Side-chain replacements in a minibinder against a bacterial SIS domain-containing protein

The target was a bacterial SIS domain-containing protein, or possibly one domain of it.

Target sequence: MGNGGSAATASHMANDFNKLTIVPGQPRFKAIALTDNVPLMTAWGNDTAYENIFVEQLLNFLEPGDVVIGISTSGNSPNVLKALQVAREHGAVTVGFTGRDGGQLKHLVDHCILVPSDHIGQQEDMHMVLDHVIATTLRHLIEQVDRTS

Starting binder sequence: NEEEEEEFEEFLRRLAKDPDYQRYERLLRRILREWGASDDDIEEFLEWLARFLFLLLKRSRRFLRRRR

This is the structural model for those sequences.
């Protein structure tokens, strides 16, 4: 989940986790982006508040042990923070993708990747680079794990 | 916990041998240096990347062991 360019990154990551990590004969990841159901985002934004557009969706899907990823260059996006707080309270593993400072998000999540750049465009660029690095590497590692001695 | 840290250290050794990851690591270091990141910033970034990959791999193995 994320806002603006980070919303696009979140949707792209869901695509990559569902497809690029496929290893024939192995279970698949089940990833969803909370940025893909635009009618639902606008309904919660209009009917309650913009800070609720992600957390309300989590309440329909979240289970203990799920991985919840929040993408915020500032680390201070209220809708991302609120969703990650609730995710943690429900026993999810929480992950943040931020800029150099990490904002409030780095103190809230179990894992926070800080891009060491002060330029927002570079932070966004690196978040997308990370998406592909992670998906490609993870697929390769899953292939190797299944060759257990 | 200590068992998890042993598993992470084994994971790191395996990750360091992956040729695709080696290429990505070199590119990431170069990009971050070009953007002005300190060596300490770069090492912290790469450690956090490795820990996130470890998290995801463990979750994948958990799905492989658990059937719904």
């Amino acid at each position: 989940m994320g806002n603006g360019g980070s919303a696009a990154t979140a949707s792209h990551m869901a695509n990559d986790f569902n497809k690029l990590t496929i290893v024939p004969g192995q279970p698949r990841f089940k990833a969803i982006a909370l940025t893909d159901n635009v009618p639902l985002m606008t309904a919660w934004g209009n009917d309650t508040a913009y800070e609720n557009i992600f957390v309300e969706q989590l309440l329909n899907f979240l289970e203990p042990g799920d991985v919840v990823i929040g993408i915020s260059t500032s680390g201070n996006s209220p809708n991302v923070l609120k969703a990650l707080q609730v995710a943690r309270e429900h026993g999810a593993v929480t992950v943040g993708f931020t800029g150099r400072d990490g904002g409030q998000l780095k103190h809230l999540v179990d894992h926070c990747i800080l891009v060491p750049s002060d330029h927002i465009g570079q932070q966004e660029d690196m978040h997308m680079v990370l998406d592909h690095v992670i998906a490609t590497t993870l697929r390769h590692l899953i292939e190797q794990v299944d060759r257990t001695s | 916990n200590e068992e998890e840290e042993e598993e992470f250290e084994e994971f790191l050794r395996r990750l360091a041998k992956d040729p695709d990851y080696q290429r990505y690591e070199r590119l990431l270091r170069r990009i971050l240096r070009e953007w002005g990141a300190s060596d300490d910033d770069i090492e912290e970034f790469l450690e956090w990347l490795a820990r996130f990959l470890f998290l995801l791999l463990k979750r994948s193995r958990r799905f492989l062991r658990r059937r719904r």

None of the binders described here was made or assayed, and all structures and binding effects are predictions.

The first round replaced L with M at binder positions 53 and 57. Carrying these replacements, the binder was predicted to be essentially unchanged in binding. Both third-helix methionines kept the leucines' contacts, while M53 also reached target L138 and M57 reached target I142. The extra reach brought no evident benefit, and the starting design remained the baseline.

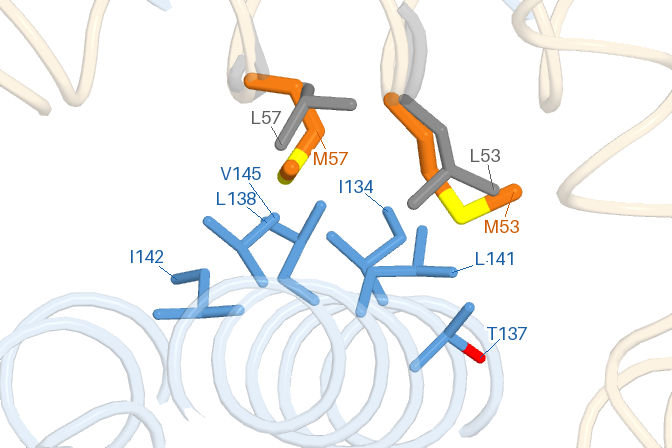
L to M at positions 53 and 57 near target I134, L138 and I142, with old side chains gray, new ones orange and target residues blue. In every panel, a dashed line is a polar contact in that particular model; only those that persist from model to model count as bonds in the text.

The second round changed R to F at position 14, L to P at 15 and L to N at 28. For this variant, the predicted affinity declined sharply. Binder L28 had rested against target M126, whereas R14 and L15 had only grazed the target. The variant could not be placed reliably and was discarded. Proline may have disrupted the first helix, and polar asparagine may have suited M126 poorly.

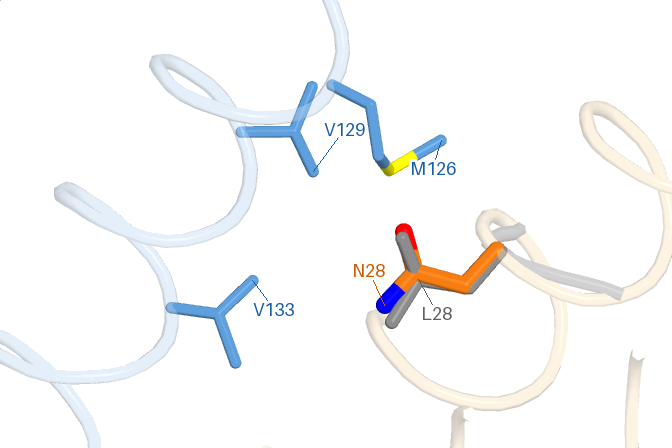
L to N at position 28, with target M126, V129 and V133.

The third round changed W to E at position 48 and R to I at 66. It would seem that the pair left predicted affinity higher. Binder E48 lay against target C112 and I113, as the tryptophan had, and neither residue at 66 made a steady contact. Elsewhere, binder E44 gained a salt bridge to target K106, and binder L55 met target V67. A smaller residue at 48 may have let the third helix settle, although neither replacement was tested alone. This design became the baseline.

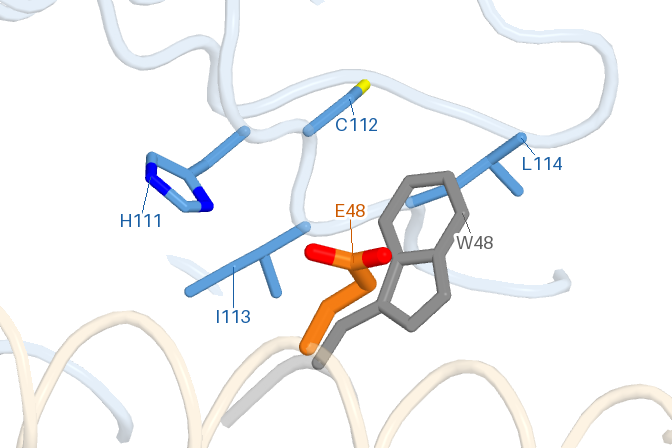
W to E at position 48, with target H111, C112, I113 and L114.

Carrying D to Q at position 18 and L to W at 49, the fourth-round binder was predicted to be severely impaired in binding. The hydrogen bond from binder loop residue 18 moved from target H140 to Q144. Binder W49 added target V133 to the leucine's partners, L130 and I134, but binder Y21 and Y24 lost target T137 and T136, respectively. The bulky indole may have pushed the second helix away. The baseline was kept.

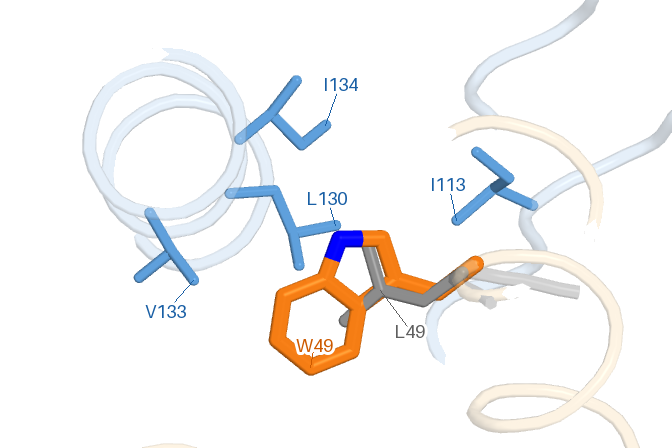
L to W at position 49, with target I113, L130, V133 and I134.

For the fifth-round variant, with A to K at position 37 and L to F at 53, the predicted affinity fell steeply. Binder A37, in a loop, had lain against target P116, and binder L53 against target I134 and T137. No dependable binding geometry emerged, so crowding by either larger side chain remained a conjecture. Neither was retained.

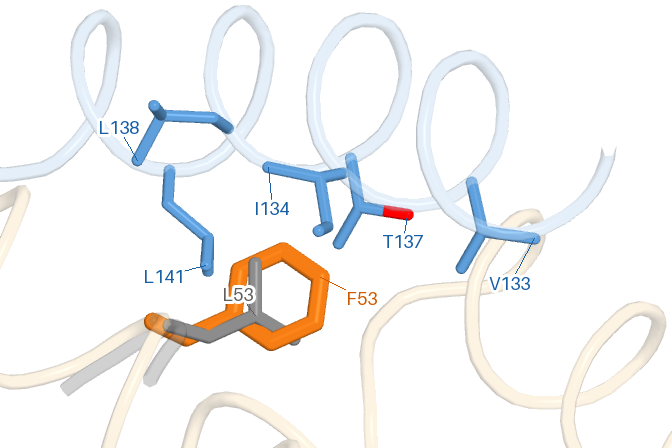
L to F at position 53, with target V133, I134, T137, L138 and L141.

The sixth round combined D to E at position 41, L to M at 57 and L to R at 64. These appeared to leave predicted affinity where it was. Binder E41 stayed against target P116, and binder M57 again reached target I142. Binder residue 64 traded contact with target P27 for a backbone hydrogen bond to target K30, an interaction that does not itself require arginine. The baseline stood.

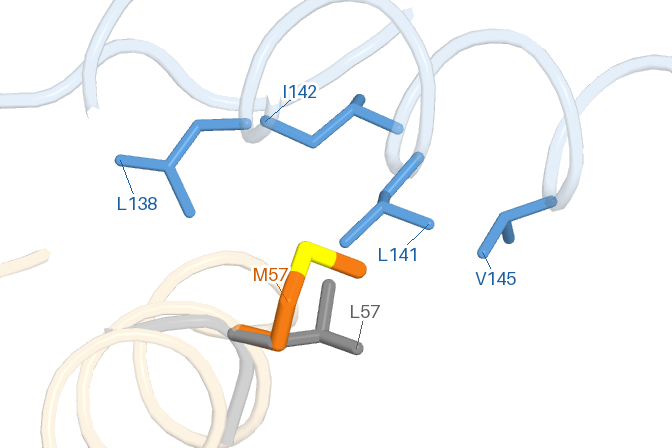
L to M at position 57, with target L138, L141, I142 and V145.

Carrying L to M at positions 56 and 57 and L to K at 64, the seventh-round binder was predicted to bind better than the baseline. Binder M56 kept target F17 and L138 and added F29 and V67, while binder F52 also gained target F17. Binder M57 again reached target I142, and binder K64 left target P27 and only brushed D66. Since M57 had appeared in neutral variants, flexible M56 filling a hydrophobic recess was a plausible, though unisolated, explanation. All three replacements entered the baseline.

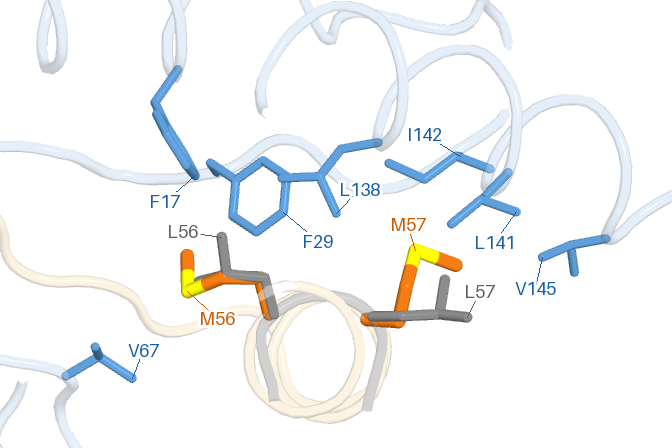
L to M at positions 56 and 57, with target F17, F29, V67, L138 and I142.

The eighth round changed W to S at position 35, L to F at 53 and R to T at 59. For this variant, the computed affinity dropped markedly. Binder S35 hydrogen-bonded to target Q122 but gave up the tryptophan's packing against Q122 and M126. Binder F53 added target V133, and binder T59 largely withdrew from target V67. Lost nonpolar cover and an oversized ring at 53 could both have contributed. The variant was dropped.

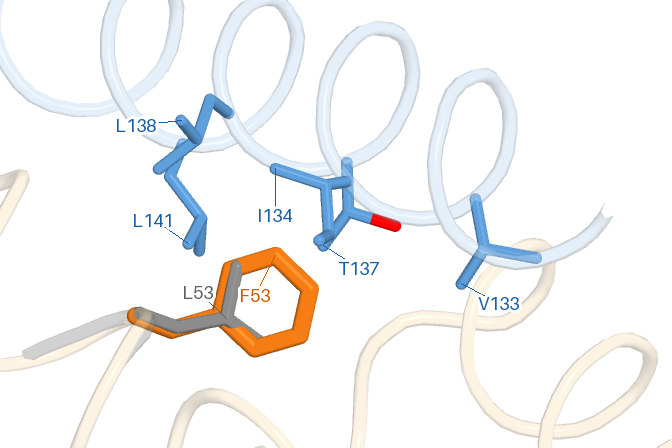
L to F at position 53, with target V133, I134, T137 and L138.

In the ninth round, L to V at position 15, R to N at 51 and R to K at 65 seemed to leave predicted affinity lower. Binder V15 made firmer contact with target L141, residue 51 stayed marginal to target H111, and binder K65 lost the arginine's light contact with target K30 and V67. These small shifts did not explain the decline, and the baseline was unchanged.

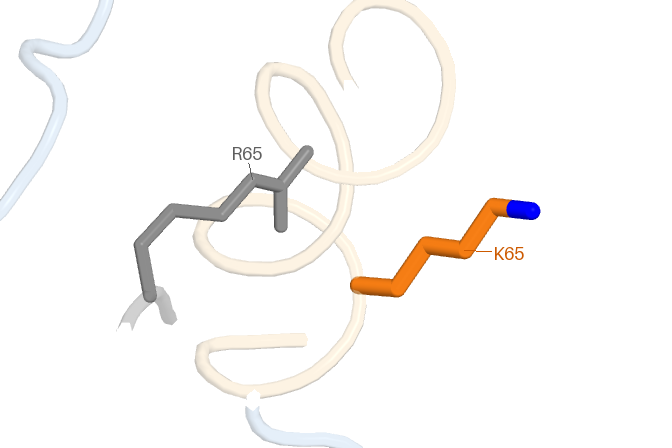
R to K at position 65, with the old binder superimposed on the new pose and no target residue near enough to draw.

Carrying A to N at position 37 and R to E at 65, the tenth-round binder was predicted to be impaired in binding. Binder N37 added a hydrogen bond to the backbone of target P116, and binder E65 had no steady partner. Although binder W35 and F45 gained contacts, binder L32 lost target M126 and binder D41 lost target P116. The new bond may have come at the cost of nearby packing. Neither replacement was kept.

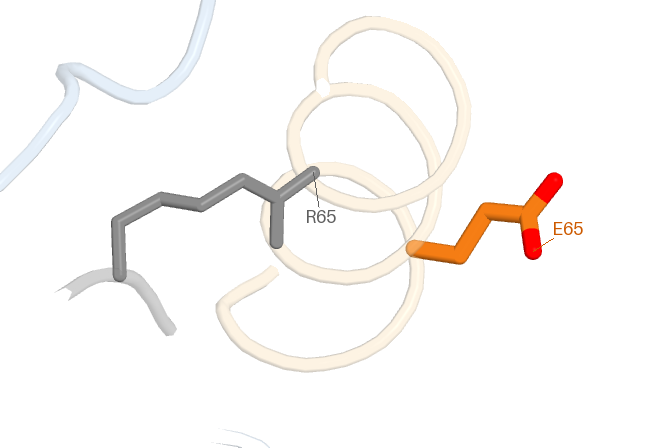
R to E at position 65, with the old binder overlaid on the new pose and no target residue within drawing range.

For the eleventh-round variant, with D to S at position 41 and R to S at 65, the predicted affinity held steady. Binder S41 still lay against target P116, suggesting that this contact needed no charge. Binder S65 only skimmed the surface around target K30 and V67, much as arginine had. The baseline was retained.

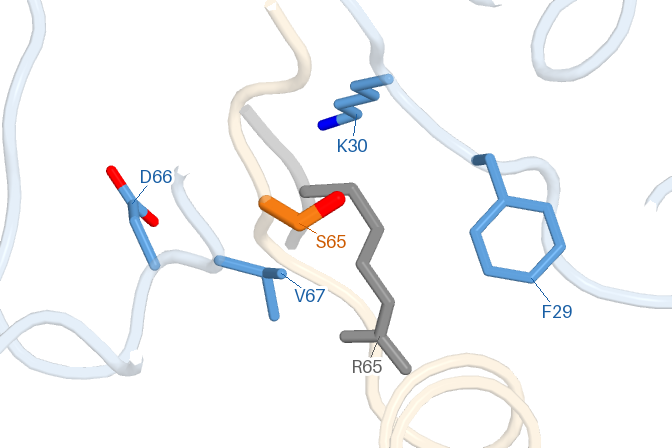
R to S at position 65, with target F29, K30, D66 and V67.

The twelfth round made three replacements: E to Y at position 48, F to Y at 63 and R to Y at 68. It would seem that they lowered predicted affinity. Binder Y48 kept target C112 and I113, binder Y63 settled against target P27 and F29, and binder residue 68 moved from target I69 to K30. Restoring a ring at 48 may have been unfavorable, as might the shift of the binder's tail. None was adopted.

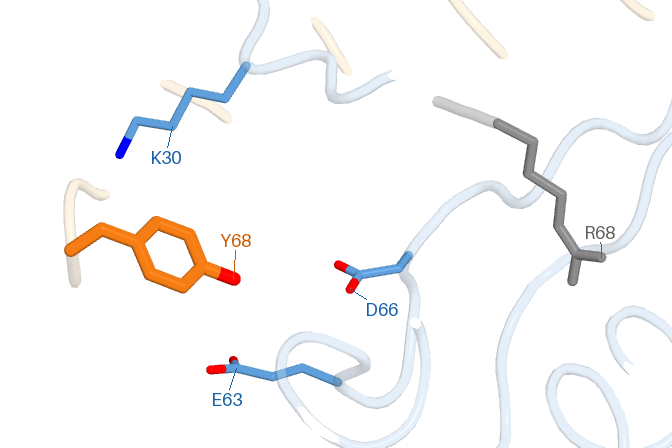
R to Y at position 68, with the old binder superimposed on the new pose and target K30, E63 and D66 drawn.

Carrying L to T at position 53 and I to M at 66, the thirteenth-round binder was predicted to be greatly impaired in binding. Binder M66, unlike the loosely engaged isoleucine, packed against target F17, F29 and A31 and formed backbone hydrogen bonds with K30 and I32. Binder T53, however, lost target I134 and T137, keeping only L138. The gains at the tail apparently could not offset a short, polar residue in the hydrophobic center. The baseline stayed in place.

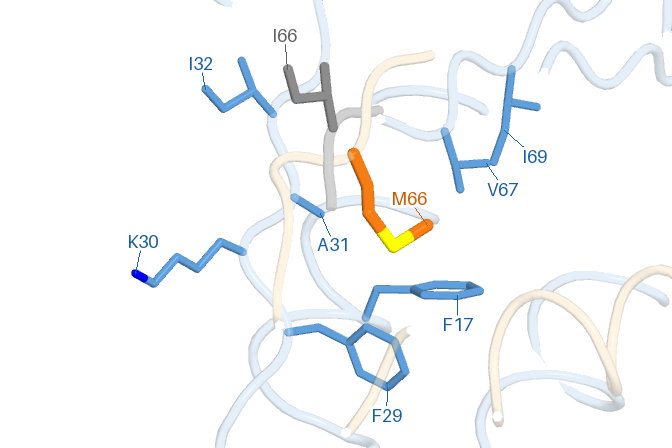
I to M at position 66, with target F17, F29, K30, A31 and I32.

For the fourteenth-round variant, with D to Q at position 20 and F to L at 63, the predicted affinity improved. Binder Q20, in the second helix, packed against target H140, which the shorter aspartate had scarcely reached. Binder L63 likewise turned a glancing contact with target P27 into a firm one. Either closer fit could have accounted for the gain, and both replacements joined the baseline.

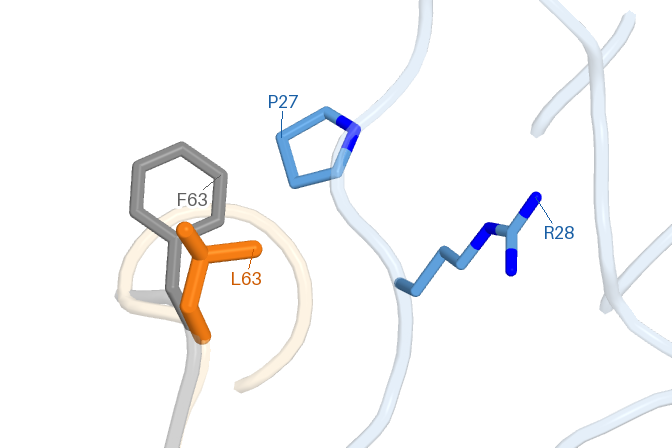
F to L at position 63, with target P27 and R28.

In the fifteenth round, W to H at position 35 and L to P at 53 appeared to leave predicted affinity far lower. Binder H35 kept target Q122 and M126, but binder P53 lost target I134 and T137. Binder L28 and I31 also left target M126, and binder R59 left target V67. Proline lacks the backbone amide hydrogen that a helix needs, so distortion of the third helix was a likely cause. The variant was set aside.

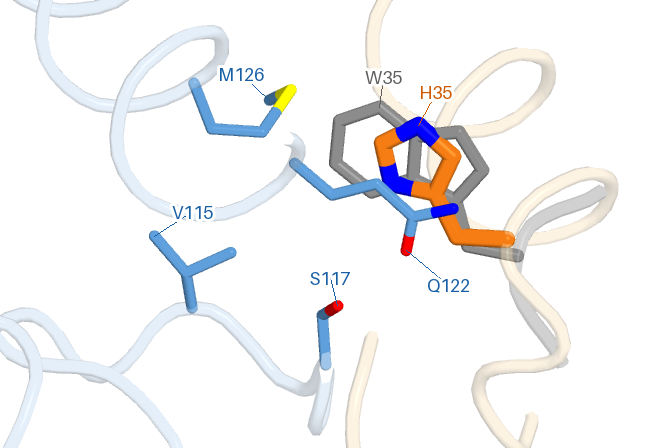
W to H at position 35, with target V115, S117, Q122 and M126.

Carrying D to Q at position 41 and E to Q at 48, the sixteenth-round binder was predicted to bind about as well as the baseline. Binder Q41 kept target P116, and binder Q48 kept target C112 and I113. The salt bridge between binder E44 and target K106 disappeared, suggesting that neither it nor the two removed charges was essential. The baseline was not replaced.

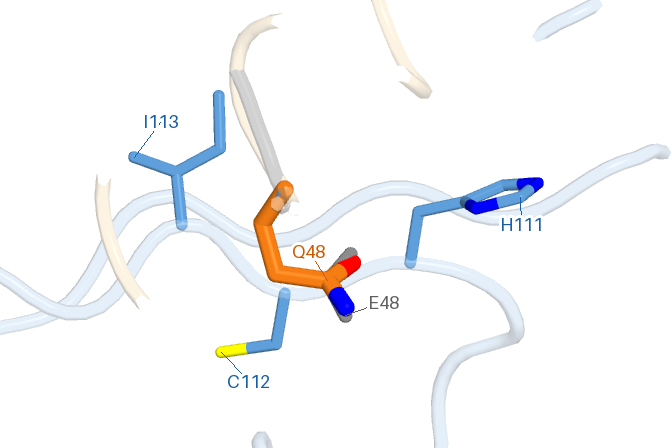
E to Q at position 48, with target H111, C112 and I113.

For the seventeenth-round variant, with W to Y at position 35 and S to F at 60, the modelled affinity held steady. Binder Y35 preserved the packing against target Q122 and M126. Binder F60 extended beyond the serine's partner, target F29, to Q26, P27, I142 and V145. Losses between binder L28 and target M126, and binder R59 and target V67, may have cancelled that gain. Neither replacement was carried forward.

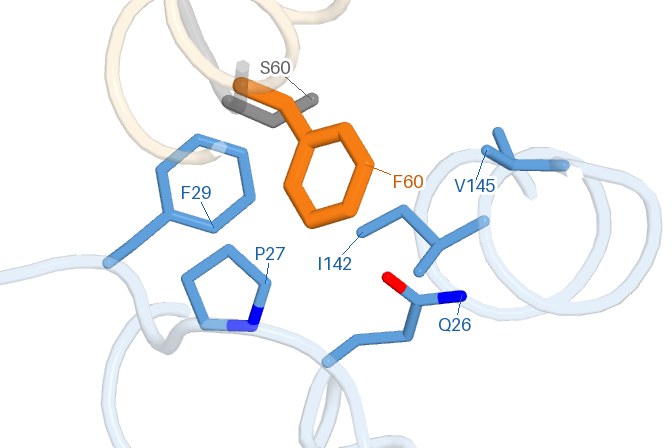
S to F at position 60, with target Q26, P27, F29, I142 and V145.

The best design overall was therefore that of the fourteenth round, which was predicted to bind far better than the starting design. It carried Q20, E48, M56, M57, L63, K64 and I66.

Final binder sequence: NEEEEEEFEEFLRRLAKDPQYQRYERLLRRILREWGASDDDIEEFLEELARFLFLMMKRSRRLKRIRR

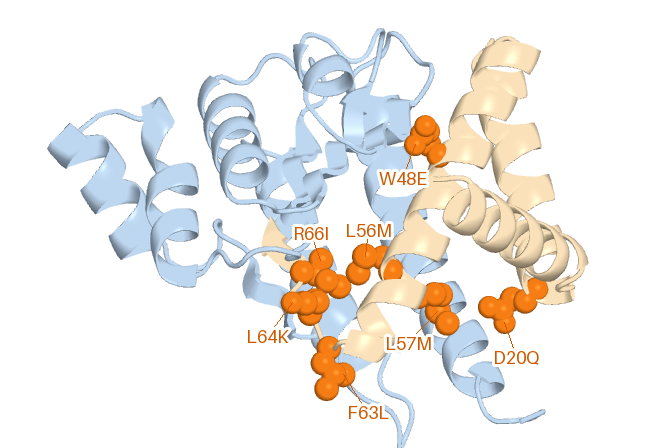
The final complex, with the target pale blue, the binder pale orange and side chains that differ from the start as orange spheres.

Taken together, the predictions favored a hydrophobic third helix, with binder F45, L49, F52, L53, M56 and M57 covering the surface formed by target F17, I113, L130, I134, L138 and L141. Position 53 suited a medium aliphatic residue, leucine or methionine, and methionines at 56 and 57 extended the packing toward target F29, V67 and I142. In the second helix, the favored designs kept binder Y21 and Y24 against target T137 and T136, nonpolar L28 and L32 against target M126, and a large aromatic residue at 35. At the margins, they had binder D18 and Q20 at target H140, binder L63 at target P27, and glutamate or glutamine at 48, while position 41 accepted several polar residues.

Although these replacements were never tested singly, the predictions weighed against phenylalanine, threonine or proline at binder position 53, tryptophan at 49, proline within helices, and asparagine at 28. Added contacts or hydrogen bonds alone did not ensure higher predicted affinity, particularly when existing hydrophobic packing was lost.